Nanobody substitutions against a Bradyrhizobium DUF6894 protein

The target is a DUF6894 domain-containing protein from Bradyrhizobium: MPIFFFSVRHGEDACVCNDGAEFVDHNAAWKEMTGVCGDMIADVSRKLPENTEWQMELLDESKRPVFRIRLMAETLQDTD

The starting nanobody, numbered sequentially like the target: QVQLVESGGGLVQAGGSLRLSCAASGRSFIINAMAWFRQAPGKEREFVAAVNLIGVTDYADSVKGRFTISRDNAKNTVFLQMNSLKPEDTAVYYCAAASRYRGLDLEESYPYWGQGTQVTVSS

Structure prediction before any mutation:
């Protein structure tokens, strides 16, 4: 079964956060990753910093990104 | 399939500090939440602190301002910095981890547990 990796980036900080996991295909790995993201979002409704970005990426066996979730909060009015 | 190993416990005088560490090993896709619980003799195990993969934290009221939880995602390691320790903090401290969870402070969220490390605070 193919092996997938997972990375997280928040601002300048990034890591590959697992030793590899087997899934039937990348869609199966993507579904697990989105569930993890959903659990975290329930806890972070007021803590995501404005004008910054948080990313989760699914990586293939070569550590290449194949899917990404991005979370970003932006101020849409010019206050600076 | 996930093994958790705590370290850093010991004996310390009241007002002192200790830093607990817990490293997760084994094959896992994502270790999302990592937490510390504690159990004093004759008491039920209680929540101390938790942190999720993106750094959101939760603390028991009894430790807020004195304890700080942090994690190193690259090493799947969680830390608990315990300052201003009191005799009431004496307990076995357990590390816990989960890939999926319903609440950071809920004991039932965590399928994986360490063996515990003893912290003793003398007066």
């Amino acid at each position: 079964m193919p092996i997938f990796f997972f990375s997280v980036r928040h601002g300048e900080d990034a890591c590959v956060c697992n030793d590899g996991a087997e899934f039937v295909d990348h869609n199966a790995a993507w579904k697990e990753m989105t569930g993890v993201c959903g659990d975290m979002i329930a806890d972070v409704s007021r803590k995501l910093p404005e004008n910054t970005e948080w990313q989760m990426e699914l990586l293939d066996e070569s550590k290449r990104p194949v899917f990404r979730i991005r979370l970003m909060a932006e101020t849409l009015q010019d206050t600076d | 399939q996930v093994q958790l190993v705590e370290s850093g416990g010991g004996l310390v005088q009241a007002g002192g500090s200790l830093r607990l560490s817990c490293a997760a090993s084994g094959r896992s896709f994502i270790i999302n939440a990592m937490a510390w619980f504690r159990q004093a003799p004759g008491k039920e195990r209680e929540f101390v602190a938790a942190v999720n993969l993106i750094g959101v934290t939760d603390y028991a009221d009894s430790v807020k301002g004195r304890f700080t939880i942090s994690r190193d995602n690259a090493k799947n390691t969680v830390f608990l910095q315990m300052n201003s320790l009191k005799p009431e903090d004496t307990a076995v401290y357990y590390c816990a981890a989960a890939s999926r969870y319903r609440g950071l402070d809920l004991e039932e969220s965590y399928p994986y547990w360490g063996q515990g490390t003893q912290v003793t605070v003398s007066s």

Every structure and every change in binding described here is a computed prediction, unconfirmed by measurement.

1. What do L53I and R100M do to the starting design? They bring a large predicted loss, with no reliable binding pose. Originally, the binder's Leu53 lies against target Phe6 and Val8, while its Arg100 forms a salt bridge with target Asp39 and a hydrogen bond to the Gly35 backbone. Methionine can replace neither link, though either substitution may be responsible.

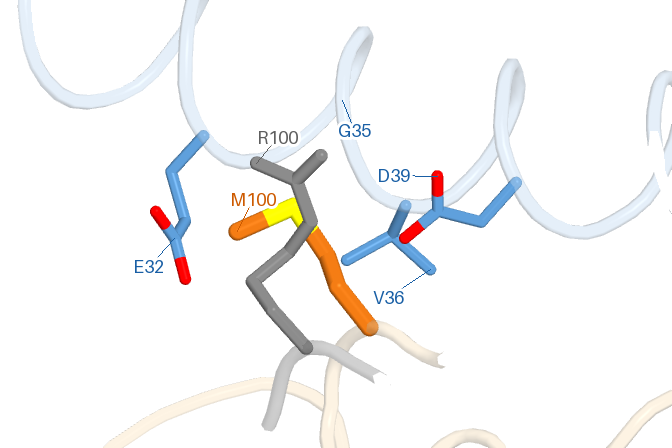
R100M near target Gly35, Val36 and Asp39, with the old side chain gray, the new one orange and target residues blue. Here and below, any dashes link polar atoms that lie close in one sampled model; the text goes by what most predictions agree on, which may be fewer bonds.

2. How do N32T, T57M and S99K fare? The result is a predicted loss. Binder Thr32 still touches target Val36 but lacks asparagine's hydrogen bond to its backbone, perhaps because threonine has less reach. The binder's Met57 and Lys99 only graze the target.

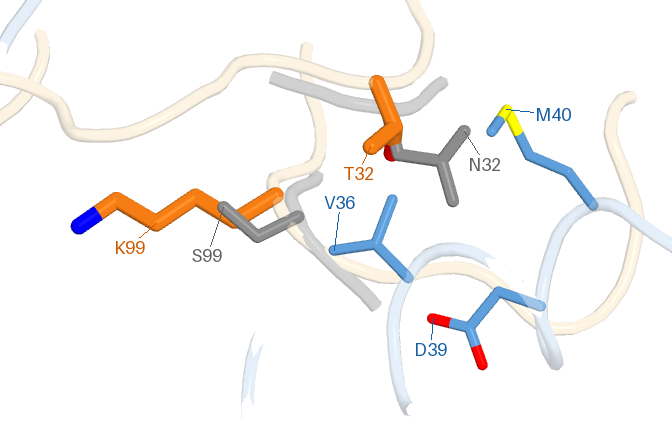
N32T and S99K beside target Val36, Asp39 and Met40.

3. What comes of F29L, R100Y and Y101I? A loss is predicted. Binder Leu29 keeps target Phe23 and Glu32 but gives up the rest of phenylalanine's broad contact. The binder's Tyr100 covers the same helix as arginine without the salt bridge, and its Ile101 cannot make tyrosine's hydrogen bond to target Asp43.

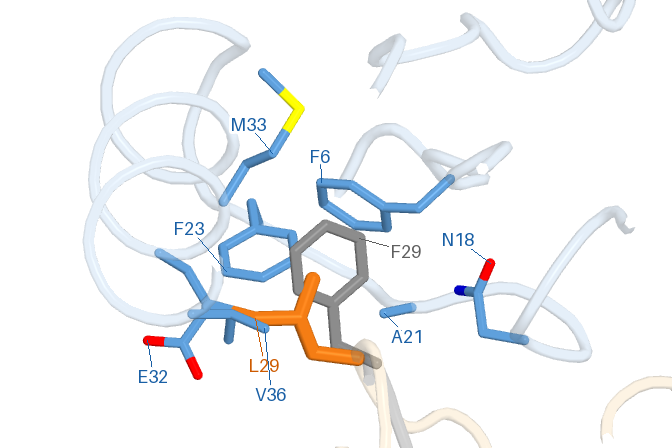
F29L among target Phe6, Ala21, Phe23 and Glu32.

4. What about G26V, V56L and R100L? The predicted loss is large, and no dependable pose emerges. Binder Gly26 had brushed target Asp19, and binder Val56 had rested on target Asp43. Leucine at 100 cannot pair with target Asp39, a plausible cost, although the added bulk at 26 and 56 could also matter.

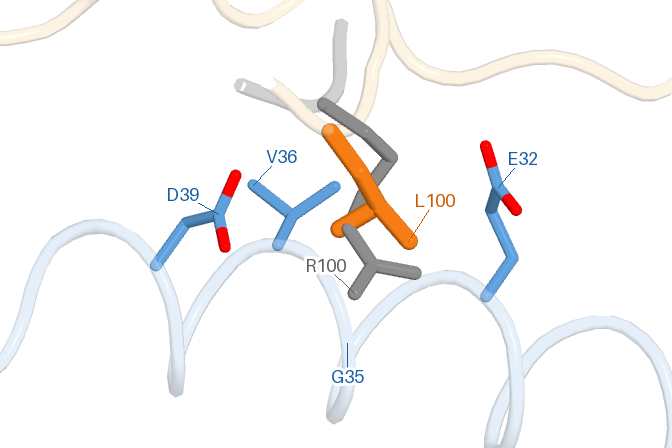
R100L near target Gly35, Val36 and Asp39.

5. What happens with F29Y and S99R? They give a predicted gain and are carried forward. Where serine only skimmed target Val36, binder Arg99 reaches target Glu32 for a salt bridge. Binder Tyr29 touches less than phenylalanine did, keeping target Ala21 and Phe23, while binder Arg27 picks up contacts along the target's Cys17 to Asp19 loop. The new charge pair may help, but its effect is not isolated.

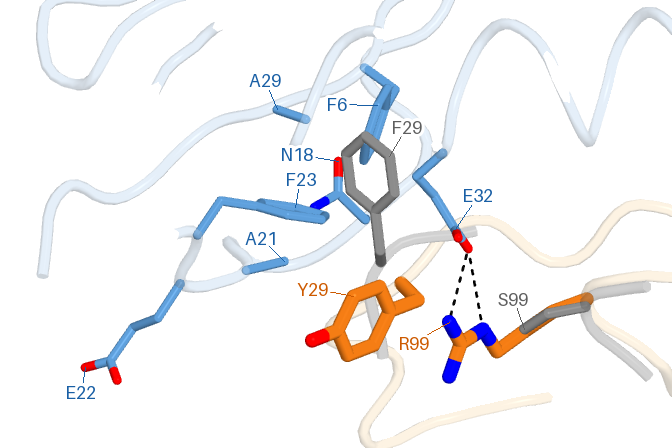
F29Y and S99R with target Ala21, Phe23 and Glu32.

6. How does the best design so far take N32Y and R100K? It suffers a large predicted loss and has no trustworthy pose. Tyrosine may crowd the spot where binder Asn32 meets target Val36 and Met40. Lysine keeps the charge at 100 but lacks arginine's broad hydrogen-bonding tip, which serves both target Gly35 and Asp39.

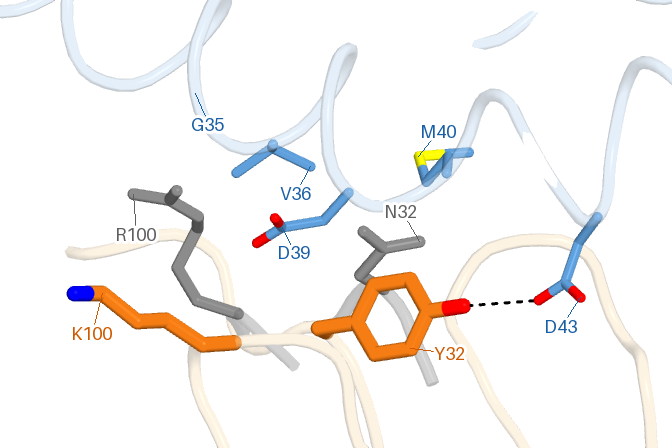
N32Y and R100K near target Gly35, Val36, Asp39 and Met40.

7. Where do Y29A, T57Q and R100A lead? To a large predicted loss, with the pose unresolved. The alanines remove the binder's ring against target Ala21 and Phe23 and its salt bridge to target Asp39, and either could be costly. Binder Thr57 had no lasting contact to lose.

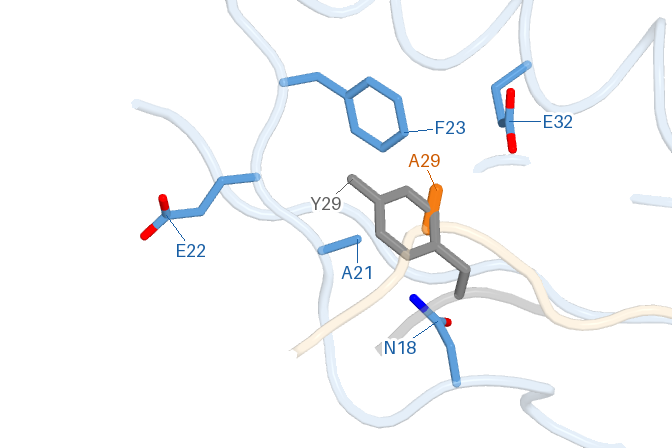
Y29A beside target Ala21, Glu22 and Phe23.

8. What is the effect of R27V and I54M? A predicted gain makes this the best design so far. Binder Val27 drops arginine's bond to the target Cys17 backbone but gains a second hydrogen bond to target Asp19 through its own backbone, and binder Ser28 now bonds to target Gly20. Binder Met54 meets target Met40, Val44 and Trp54 as isoleucine did, and its flexibility may suit this hydrophobic patch.

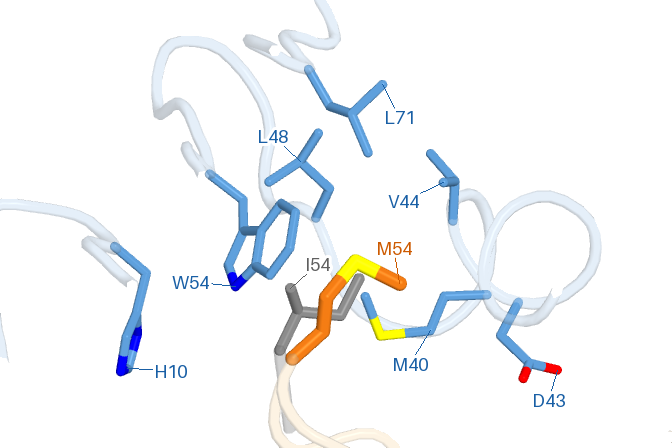
I54M among target Met40, Val44, Trp54 and Leu71.

9. How do I30F and N32T turn out? The pair yields a predicted loss. Binder Phe30 trades target Cys17 for Met33 and Met56, while binder Thr32 again lacks the bond to the target Val36 backbone. The bond from binder Ser28 to target Gly20 also goes. The wider hydrophobic contact apparently does not make up for these changes.

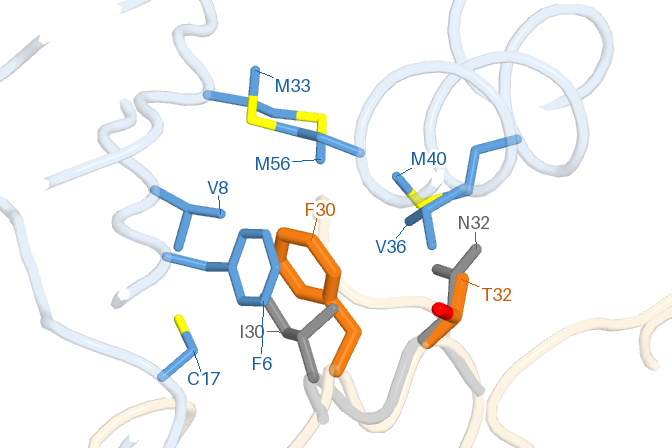
I30F and N32T with target Phe6, Met33, Val36 and Met56.

10. What follows from I30S and R100Q? A large loss is predicted, and the binder has no convincing placement. Small, polar serine is a poor stand-in for binder Ile30 against target Phe6, Cys17 and Val36. Glutamine at 100 can donate hydrogen bonds but offers target Asp39 no charge.

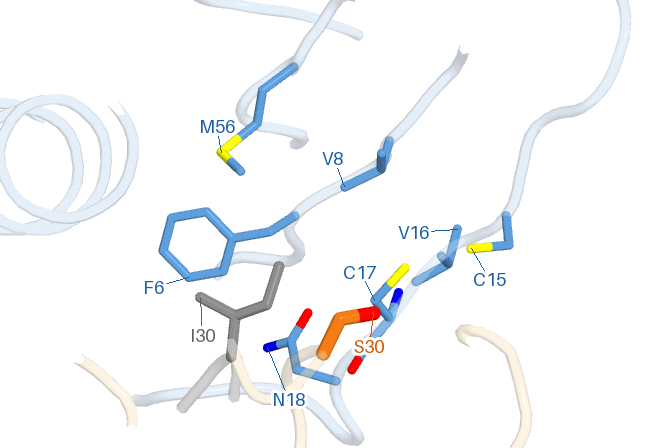
I30S laid onto the earlier design's pose, near target Phe6, Val8 and Cys17.

11. What if V27R and Y29F restore two starting residues? That produces a predicted loss. Binder Arg27 forms a salt bridge with target Asp19, but valine's backbone bonds to that residue vanish. Binder Phe29 makes only glancing contact where tyrosine lay against target Ala21, Phe23 and Glu32. Fitting closely along this loop seems to matter more than adding a charge pair.

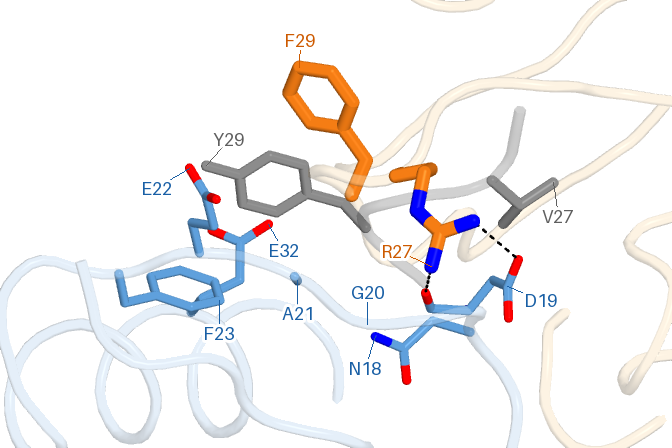
Y29F and V27R along target Asn18, Asp19, Ala21 and Phe23.

12. How do S28Q, V56N and P111A compare? They deliver a predicted gain, and all three are kept. Binder Asn56 gives up valine's contact with target Lys47 but adds a hydrogen bond to the target Asp43 backbone, a possible source of the gain. Binder Gln28 retains its backbone bond to target Asn18 and loses serine's bond to Gly20. Binder position 111 makes no persistent contact either way, so contacts cannot explain its role.

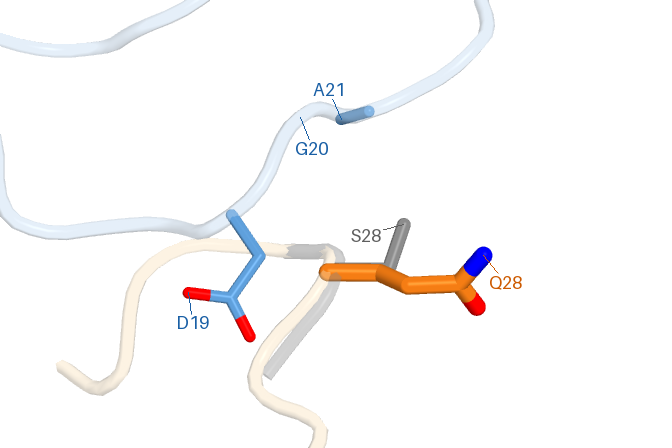
S28Q beside target Asp19, Gly20 and Ala21.

13. What do Q28N and N52L bring? The outcome is a large predicted loss. Binder Asn28 keeps the bond to target Asn18, but binder Leu52 sits against acidic target Asp43, whereas asparagine touched Met40. The binder's Tyr29 and Asn32 lose hydrogen bonds to the backbones of target Glu22 and Val36, suggesting that the disturbance spreads.

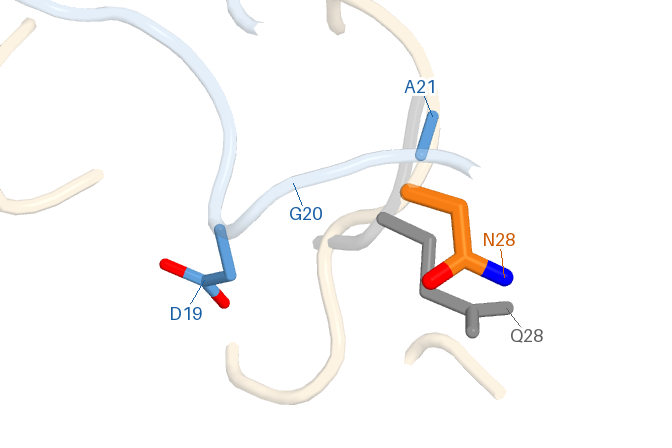
Q28N beside target Asp19, Gly20 and Ala21.

14. How do N32S, R100K and Y101F perform? Though each looks conservative, together they cause a large predicted loss. Binder Ser32 loses the bond to target Val36, binder Lys100 scarcely reaches target Asp39, and binder Phe101 has no hydroxyl for target Asp43. This helix appears to need polar groups of the right length and shape.

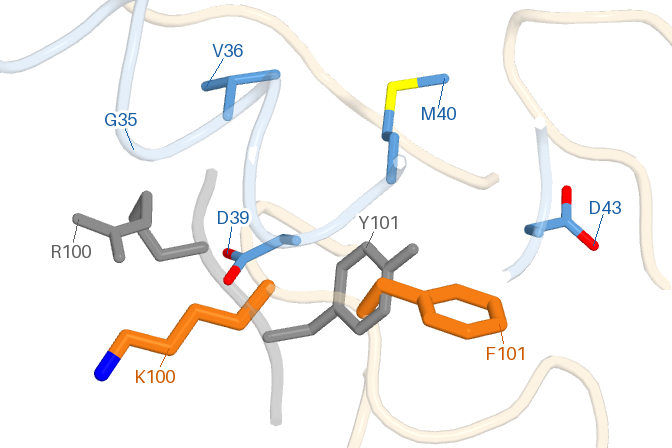
R100K and Y101F along target Gly35, Asp39 and Asp43.

15. What results from Y29I and N52Y? There is a large predicted loss, and no credible pose. Isoleucine removes the binder ring that met target Ala21 and Phe23, along with the hydrogen bond to the Glu22 backbone. Tyrosine may be too bulky where binder Asn52 adjoins target Met40.

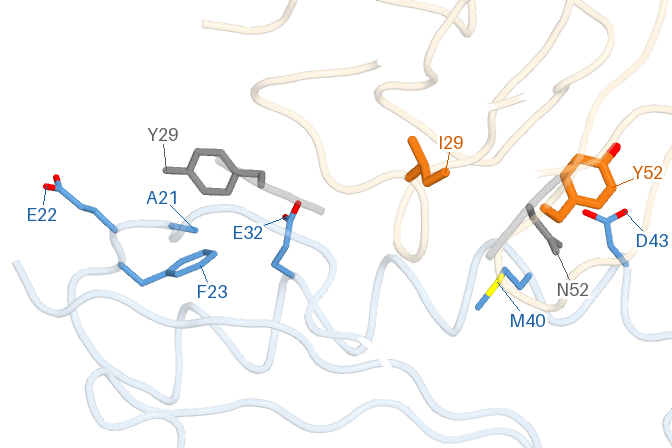
Y29I and N52Y laid onto the earlier design's pose, near target Glu22, Phe23 and Met40.

16. And N56T with Y101A? These register a large predicted loss. Binder Thr56 no longer bonds to the target Asp43 backbone, and binder Ala101 gives up tyrosine's hold on target Asp39, Met40 and Asp43. Releasing Asp43 at both positions probably loosens the binder's grip on the helix.

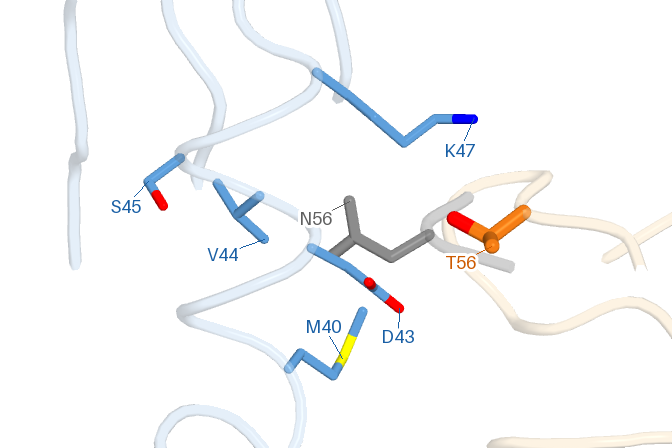
N56T near target Asp43, Val44 and Lys47.

17. What do N52L and M54F change? The design takes a large predicted loss. Binder Leu52 again shifts to target Asp43. Binder Phe54 leaves methionine's site among target Met40, Val44, Trp54 and Leu71 for residues from Val8 to Cys15. The rigid ring may not fit, but N52L also featured in a large predicted loss without it.

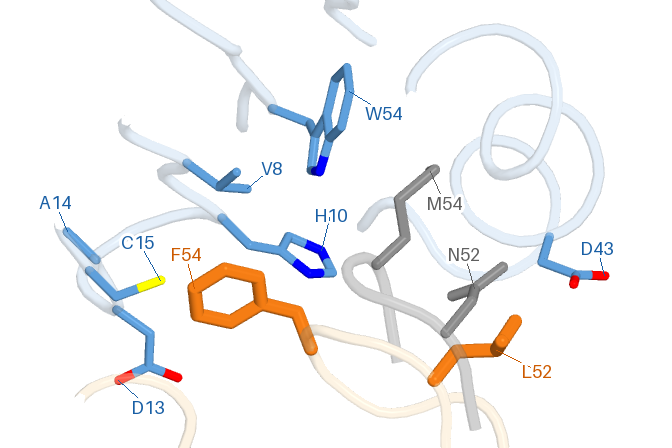
M54F and N52L with target Val8, His10, Cys15 and Asp43.

18. How do V27H, M54V and N56I work out? They amount to a large predicted loss. Binder His27 keeps only part of valine's hold on target Asp19 and none on Asn18. The shorter binder Val54 bonds to target His10 through its backbone but misses Val44 and Leu71. Binder Ile56 touches more of the helix yet loses the hydrogen bond to target Asp43.

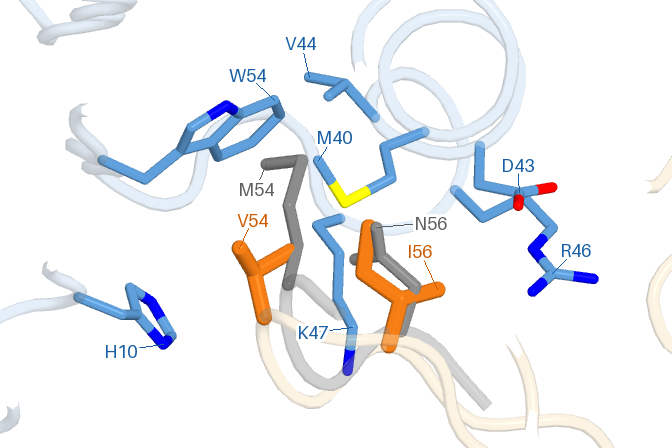
M54V and N56I near target His10, Met40, Asp43 and Val44.

The best design overall comes from trial 12. It carries R27V, S28Q, F29Y, I54M, V56N, S99R and P111A, with a confidently modelled interface and a large predicted gain over the start.

Its sequence: QVQLVESGGGLVQAGGSLRLSCAASGVQYIINAMAWFRQAPGKEREFVAAVNLMGNTDYADSVKGRFTISRDNAKNTVFLQMNSLKPEDTAVYYCAAARRYRGLDLEESYAYWGQGTQVTVSS

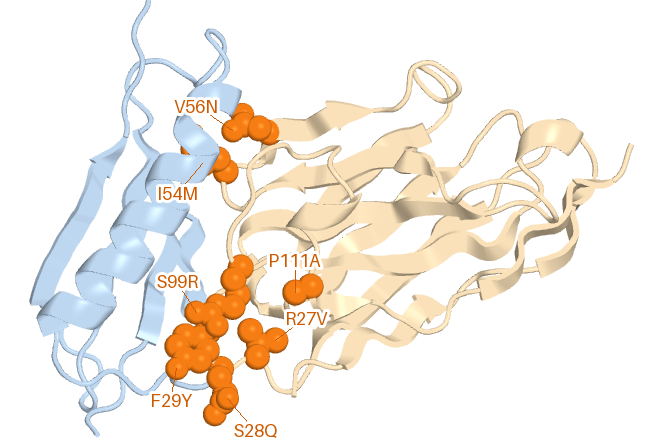
The final complex, with the target pale blue, the binder pale orange and side chains that differ from the start as orange spheres.

What does this target want from a binder? Since substitutions always came in groups, the preferences at single positions are inferences. Along the target's acidic helix, the predictions favor binder Arg99 for Glu32, Arg100 for Gly35 and Asp39, and Tyr101 for Asp39 and Asp43. They also favor asparagine at binder positions 32 and 56, bonding to the target backbone at Val36 and Asp43, and at 52, beside target Met40.

The favored hydrophobic contacts come from a long, flexible binder Met54 against target Met40, Val44, Trp54 and Leu71, and from binder Ile30 against target Phe6 and Cys17. The target loop from Asn18 to Phe23 is best met by backbone hydrogen bonds from binder Val27 and Gln28, with Tyr29 supplying a ring and a further hydrogen bond.

Above all, the predictions argue against replacing binder Arg100, even with lysine, as every variant without it shows a predicted loss. They also disfavor bulky side chains at binder position 52, nonaromatic ones at 29, and giving up the side-chain hydrogen bonds at 32, 56 and 101.